Mutating a nanobody against a sugar O-acyltransferase

The target is a sugar O-acyltransferase from Enterobacterales: MKKNLLILGAGGHGRCIAEVAALTGEYSQVDFLDDSWQTEAEQVSNIIGRMEHLAEHKYAFSHIIIGVGNNSVREKLQAEVLAQSMNLATLVHPTAFISPSAQIGRGTVVFAGVVIGPNTRVGDNVIVNCNSTIDHDGFVDDFAHLGVGVQLAGSSQIGRSVFIQAGSCAGFGAVAEPYAVFAPGSVLKSRV

The starting nanobody, numbered sequentially along its chain, is: EVQLVESGGGLVQPGGSLRLSCAASGFTFSDYGMSWVRQAPGKGLEWIGRIVIDGLANYNPSLKSLVTISRDNSKNTLYLQMNSLRAEDTATYYCARYNIFKLGLDYWGQGTTVTVSS

Computed backbone of the complex, before any changes:
């Protein structure tokens, strides 16, 4: 039986997530909650309410995922989802290559062209954006966001809620402390 | 070829009720979510609600107390029940099929006209 997905946030990121869900073939319906939702009668929309309406949809959707790019907002919304005992989806784009020995947490989205190597662990509600690589024996903690084209060599350790922007790279053994932000094109440092 | 044909429109007095039907063909009806949308004369499109494949319906909050959407997969038919009709409910009513890749409605019926006259 195909699933129904509720996405929290209907901005650009949330709509990219909806496309991943459609491409998996596992979902028959995708709807959004978004605070831009209006009660106006003229709107034809798959936005069905505001974030505050989450509890009203508790039994209507088999799975939920947060479609907000900001790490701290995504963490807050995940806490609300879990308080309602709803199931967080994990979404992987069909073109991503995930090693059989890698582990991917709940609520995480993995976009097109991503490579995740052997024995790598990716936490909950992480964004692994298009064409990023997390090579072997990596660790990416909860709520991190790896921007498009981020390239991490083996044994990286990326802390909670880290934001690594587009095109950044790291050699073997890179470390990012929790909540760190790296500008586009950064070169991360190793501890070793 | 995907076809959607609405019926059941006509003239109705204020306070009355009406049930619209939408006959579907050319696709596996039970595999698709379906929507009702209306357009009052000179106005834009107004979403009424939708029903997903397992029968759960969601509605435009402004119309929630006035409408019920249902489906009969054995007859390939979508229904819209409208109650306590008012002059402002005068419109052309369309059924439409949900396409998950478009995140929206891909095929529309020709519409059926409801006139609520006081």
């Amino acid at each position: 039986m195909k699933k129904n997905l509720l996405i929290l946030g209907a901005g650009g990121h949330g709509r990219c997530i909806a496309e991943v869900a459609a491409l998996t073939g596992e979902y028959s319906q995708v709807d959004f909650l978004d605070d831009s939702w209006q009660t106006e009668a003229e709107q034809v929309s798959n936005i069905i309410g505001r974030m505050e309406h989450l509890a009203e949809h508790k039994y209507a959707f088999s799975h939920i995922i947060i479609g907000v790019g900001n790490n701290s907002v995504r963490e807050k919304l995940q806490a609300e989802v879990l308080a309602q005992s709803m199931n967080l989806a994990t979404l992987v784009h069909p073109t991503a290559f995930i090693s059989p020995s890698a582990q991917i947490g709940r609520g995480t989205v993995v976009f097109a062209g991503v490579v995740i190597g052997p024995n790598t662990r990716v936490g909950d509600n992480v964004i692994v954006n298009c064409n990023s690589t997390i090579d072997h024996d990596g660790f990416v903690d909860d709520f991190a966001h790896l921007g498009v084209g981020v390239q991490l060599a083996g044994s990286s350790q990326i802390g909670r809620s880290v934001f690594i922007q587009a095109g950044s790279c790291a050699g073997f053994g890179a470390v990012a402390e929790p909540y760190a932000v790296f500008a586009p094109g950064s070169v991360l440092k190793s501890r070793v | 070829e995907v076809q959607l044909v609405e019926s059941g429109g006509g003239l109705v007095q204020p306070g009355g009720s009406l049930r619209l039907s939408c006959a579907a063909s050319g696709f596996t009806f039970s595999d698709y979510g379906m929507s009702w949308v209306r357009q009052a004369p000179g106005k834009g499109l107004e979403w009424i609600g939708r029903i997903v494949i397992d029968g759960l319906a969601n509605y435009n909050p402004s119309l929630k107390s006035l409408v019920t959407i249902s489906r009969d997969n054995s007859k390939n038919t979508l229904y819209l029940q409208m109650n306590s009709l008012r002059a402002e409910d005068t419109a052309t009513y369309y059924c439409a099929r949900y396409n998950i890749f478009k995140l929206g409605l891909d095929y529309w019926g020709q519409g059926t006209t409801v006139t609520v006259s006081s």

All structures here are modelled, and every effect on binding is a prediction drawn from them, not a measurement.

What does V52H do in the nanobody's CDR2 loop? The modelled interaction gets stronger. Valine touches only the target's Q29, whereas histidine hydrogen-bonds to Q29 and also reaches N4, A60 and F61, so the ring probably fills space that valine leaves empty. Nearby, binder D54 gains a hydrogen bond to target N4. This variant becomes the parent sequence, the best design so far and the basis for the next step.

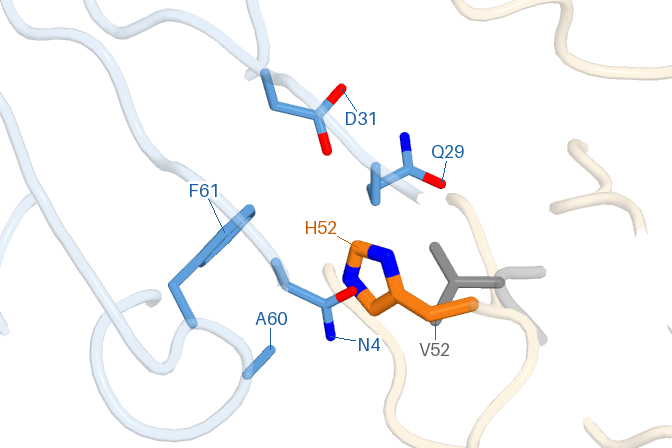
V52H beside target N4, Q29, A60 and F61, with the old side chain in gray, the new one in orange and target residues in blue. In every panel, a dashed line is a polar contact in that particular model; the description keeps to bonds found in a majority of the models.

How does I100H fare in CDR3? It is a far poorer predicted binder. Isoleucine nestles against the target's A22, Y27, S28 and V30, where a helix, a loop and a strand meet. With histidine, the nanobody cannot be placed reliably on the target. A polar ring may be a poor match for this largely nonpolar spot.

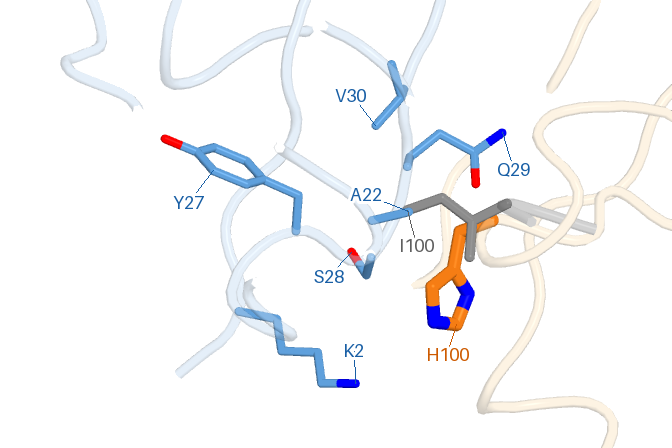
I100H with target A22, Y27, S28 and V30.

What happens when Y98F removes a hydroxyl from CDR3? The modelled interaction gets much weaker. Tyrosine lies against target Q29 and N46 and hydrogen-bonds to the backbone of V30, while phenylalanine keeps only the Q29 contact. The hydrogen bonds from binder H52 and D54 disappear too. This suggests that a polar tip at position 98 helps anchor the nanobody.

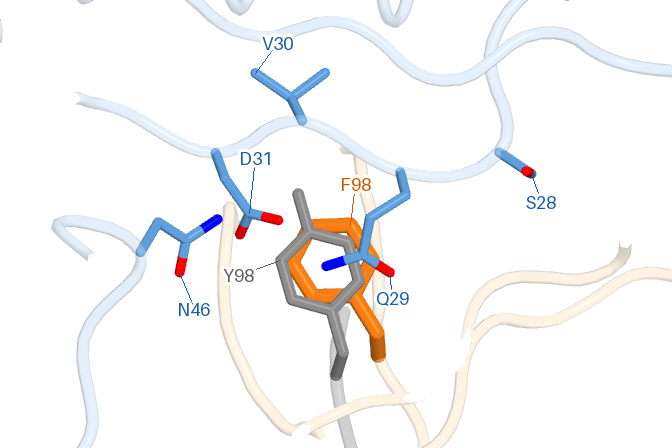
Y98F near target Q29, V30 and N46.

What about tyrosine at position 100, with I100Y? Predicted binding is far weaker than for the parent sequence. Isoleucine's fit among target A22, Y27, S28 and V30 gives way to a complex too uncertain to interpret. Since histidine behaves similarly, the site seems to prefer a compact aliphatic side chain to a polar ring.

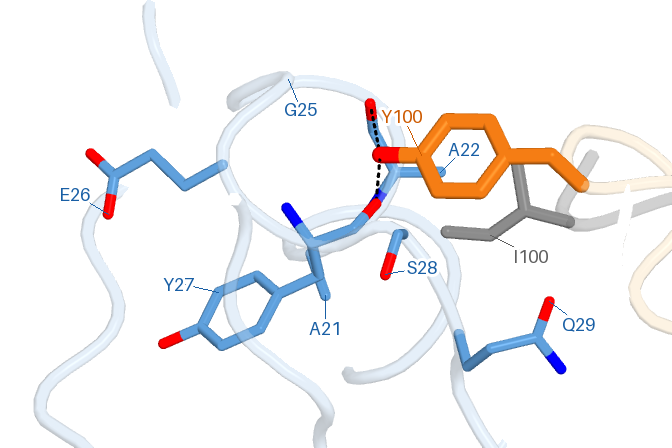
I100Y among target A22, Y27, S28 and Q29.

How does Y98L, which trades the ring for a branched chain, compare? The result is a much poorer predicted binder, with no dependable placement on the target. Leucine's side chain cannot replace tyrosine's hydrogen bond to the target's V30 backbone, which is a plausible cause.

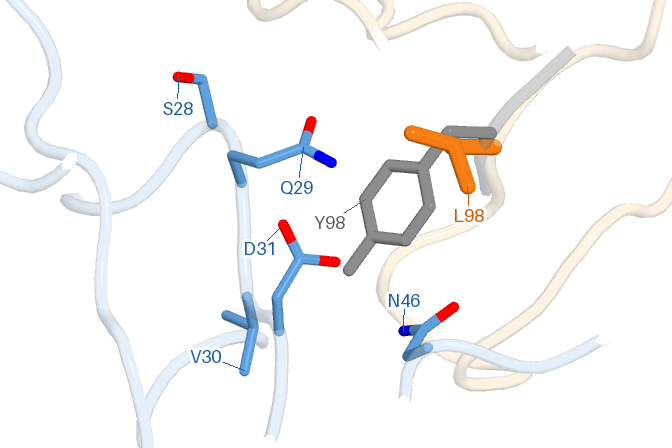
Y98L alongside target Q29, V30 and N46.

What follows from L56S in CDR2? The modelled interaction weakens. Leucine rests on the target's A60, and serine keeps that contact while adding a hydrogen bond to its backbone. However, binder D54 loses its bond to target N4. The new polar contact apparently does not make up for that loss and the smaller nonpolar surface, so L56 stays.

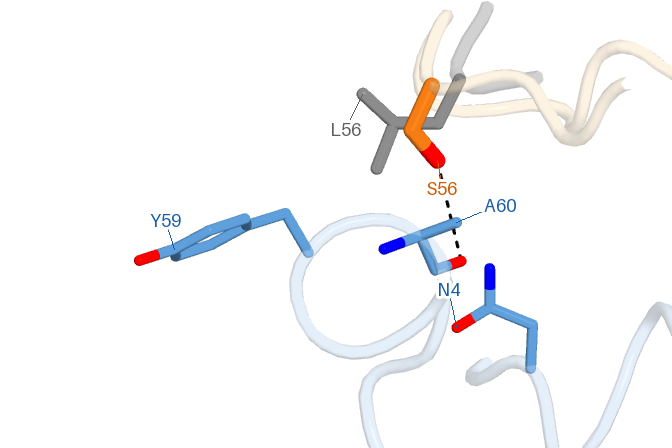
L56S next to target N4, Y59 and A60.

And what does serine do at position 52, with H52S? It makes a far poorer predicted binder. Histidine spans the target's N4, Q29, A60 and F61, but serine only grazes N4, and the bond from binder D54 to N4 goes as well. Serine is probably too short to cover this patch.

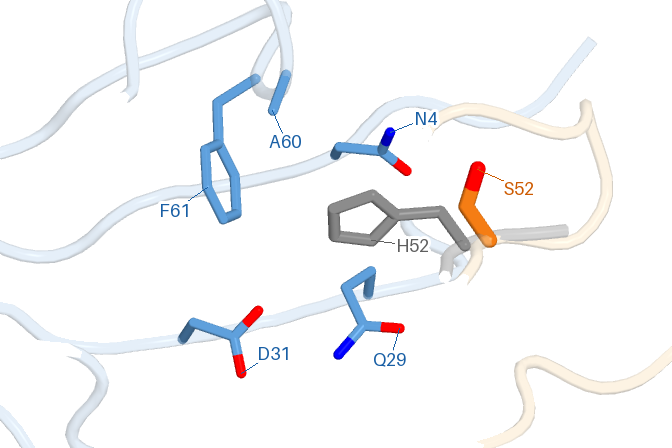
H52S facing target N4, Q29, A60 and F61.

Where does Y98V leave the design? Its modelled interaction is much weaker, and the nanobody finds no clear way to sit on the target. Valine has neither tyrosine's reach toward target Q29 and N46 nor a group that can bond to V30. Phenylalanine, leucine and valine differ in shape, so their shared lack of a polar group is the likeliest explanation.

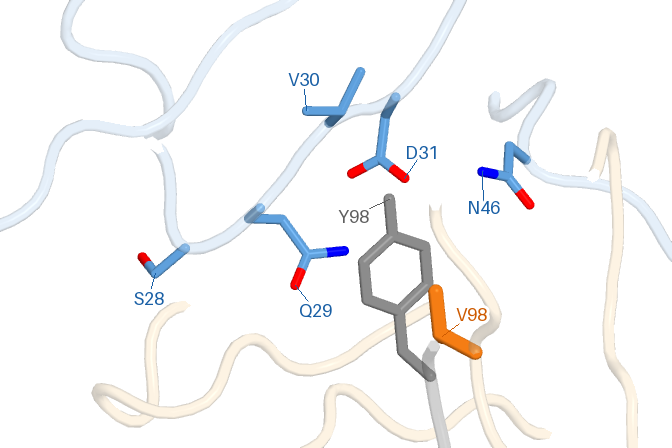
Y98V with target Q29, V30 and N46.

What comes of pairing G33S in CDR1 with H52F in CDR2? Together they give a better predicted binder. Glycine only brushes the target's Q29, whereas serine hydrogen-bonds to it. Phenylalanine gives up histidine's bond to Q29 but still covers target N4, Q29, A60 and F61. Elsewhere, binder I53 gains contact with target K2, and binder D54 loses its bond to target N4. The pair may divide histidine's bonding and packing jobs between them, though neither mutation can be credited alone. Both enter the parent sequence.

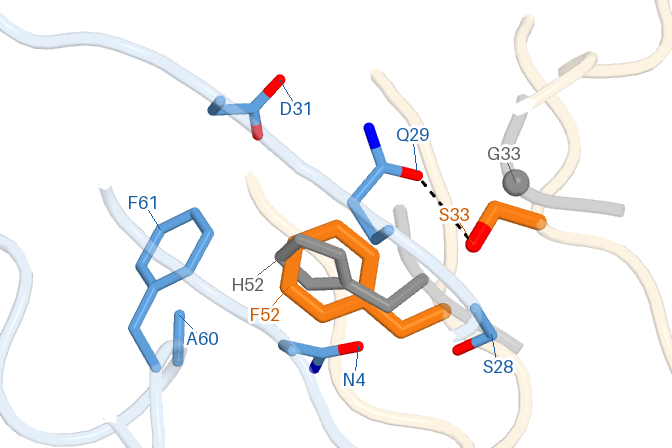
G33S and H52F around target N4, Q29, A60 and F61.

What is the effect of D54V, which removes a charge from CDR2? The modelled interaction becomes far weaker. Both side chains touch the target's M1, and the changes elsewhere are modest: binder I53 leaves target M1, binder P61 leaves target E40, and binder L45 meets target V44. These contacts do not explain so large a drop.

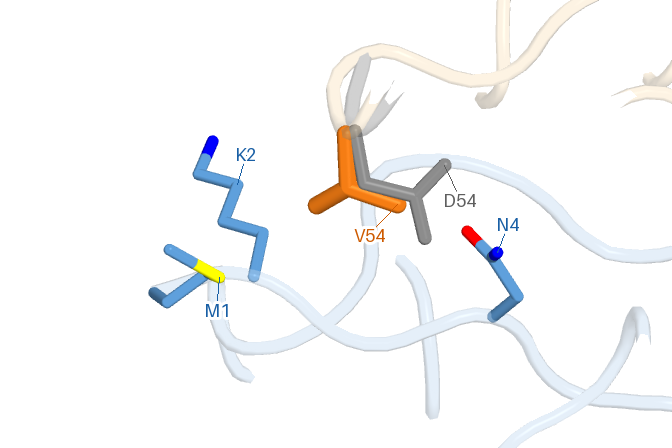
D54V close to target M1, K2 and N4.

How does the design respond to N58P, also in CDR2? Predicted binding gets stronger. Asparagine has no consistent contact, while proline sits against the target's I48, A60 and F61, a nonpolar patch that should suit its ring. The whole nanobody shifts as well: its framework L45 forms a backbone-to-backbone hydrogen bond with target A41, and its W47 meets target I48. The gain could come from the local packing, the new placement or both. N58P is carried forward.

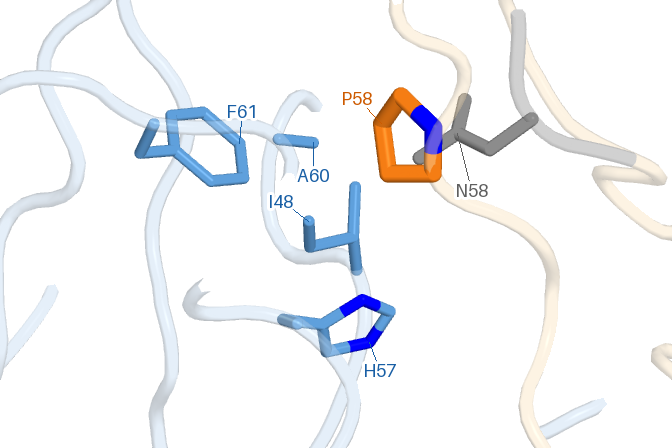
N58P beside target I48, H57, A60 and F61.

What does Y98Q do to this parent sequence? The modelled interaction stays about the same. Glutamine still lies against target Q29, and it hydrogen-bonds to N46 in place of the V30 backbone. Binder F101 gains contact with target A22 and L23, while binder L103 loses its hold on target V30 and N46. Although the parent sequence has changed since the nonpolar substitutions, this suggests that hydrogen bonding matters more here than the ring. Y98 is retained.

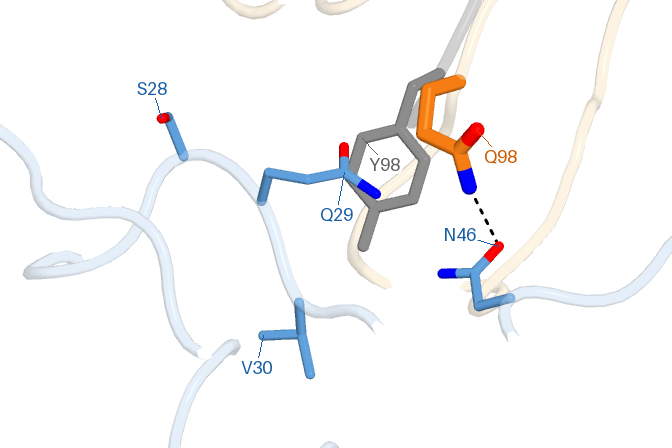
Y98Q near target S28, Q29, V30 and N46.

What if F52S and Y98H arrive together? The variant is a much poorer predicted binder, and its position on the target is unresolved. It gives up both the phenylalanine that covers target N4, Q29, A60 and F61 and the tyrosine that bonds to target V30. Serine at 52 is costly on its own in an earlier step, so histidine's share cannot be judged.

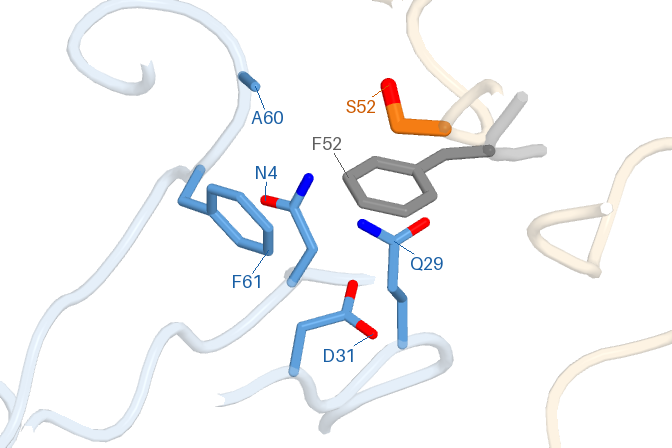
F52S with target N4, Q29, A60 and F61.

How do R50Y and Y59S work out as a pair in CDR2? The modelled interaction weakens sharply, leaving no trustworthy arrangement of the complex. In the parent sequence, R50 touches target Q29 and forms a salt bridge with target D31, whereas the binder's Y59 hardly reaches target H57. Losing the charge pair is the more likely cause, but the step does not separate the two mutations.

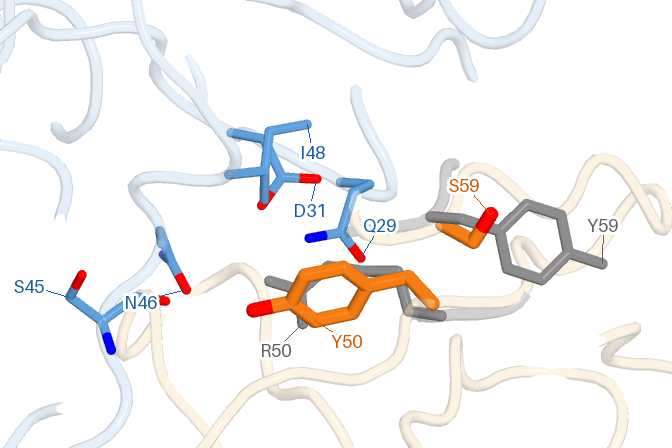
R50Y and Y59S, laid onto the earlier design's pose, with target Q29, D31, S45 and N46.

What about I53L in CDR2 combined with L105W in CDR3? Predicted binding is essentially unchanged. Leucine at 53 touches target S28 just as isoleucine does. At 105, tryptophan exchanges leucine's packing against target V44 for a hydrogen bond to N46. Binder R50 gains a bond to the target's S45 backbone, while binder W47 loses contact with V44. The gains and losses may simply cancel, and neither mutation is kept.

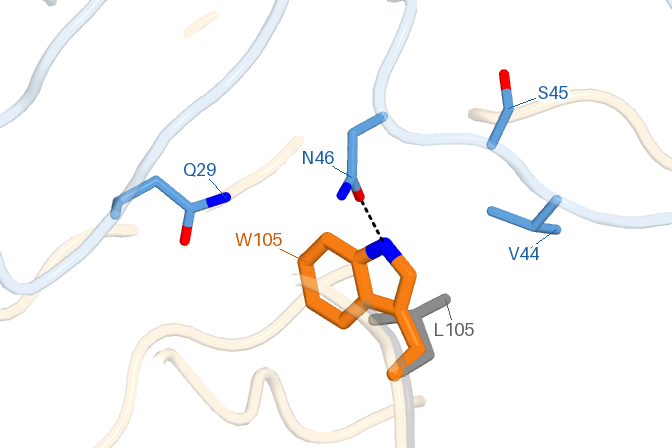
L105W alongside target V44, S45 and N46.

What happens when F52V restores the starting residue at position 52? The modelled interaction gets much weaker. Valine holds on to target Q29 but no longer reaches N4, A60 or F61, and binder D54 loses the bond to N4 that it has in this parent sequence. Binder S33 is still present, so it apparently cannot compensate for the missing ring.

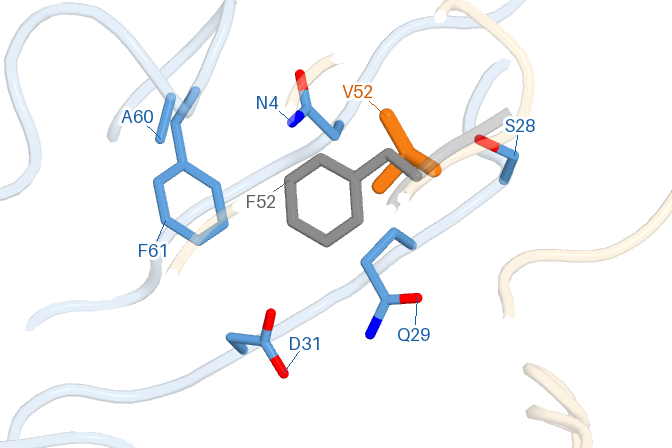
F52V facing target N4, Q29, A60 and F61.

The best design overall carries G33S, V52F and N58P, and it is a far better predicted binder than the start: EVQLVESGGGLVQPGGSLRLSCAASGFTFSDYSMSWVRQAPGKGLEWIGRIFIDGLAPYNPSLKSLVTISRDNSKNTLYLQMNSLRAEDTATYYCARYNIFKLGLDYWGQGTTVTVSS

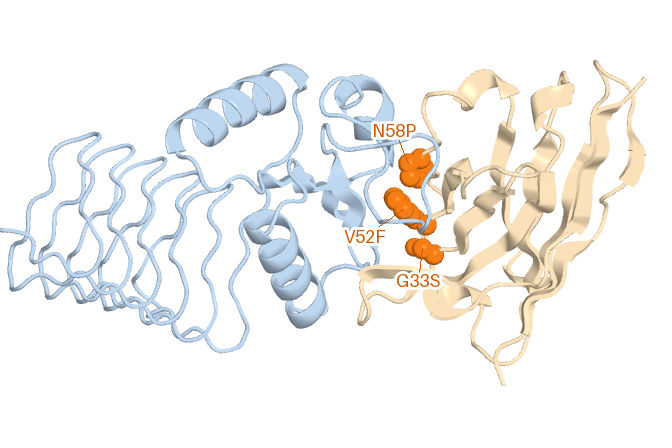
The final complex, with the target in pale blue, the nanobody in pale orange and the side chains changed by G33S, V52F and N58P as orange spheres.

The predictions favor a binder that grips the target's Q29 to D31 strand with polar groups and covers the nonpolar surfaces beside it. On the strand, binder S33 bonds to Q29, binder Y98 bonds to the V30 backbone, and binder R50 pairs with D31. Beside it, a ring at position 52 and proline at 58 cover target A60 and F61, with leucine at 56 in support, while isoleucine at 100 fits against target A22. The nanobody's framework adds packing around target V44 through V37, L45, W47 and W108.

Glutamine at 98 is tolerated in the models, as is the combination of I53L and L105W. The predictions argue against small side chains at 52, purely nonpolar ones at 98, polar rings at 100, serine at 56 and valine in place of D54. They also favor keeping the positive charge at 50, although that evidence comes from a paired mutation.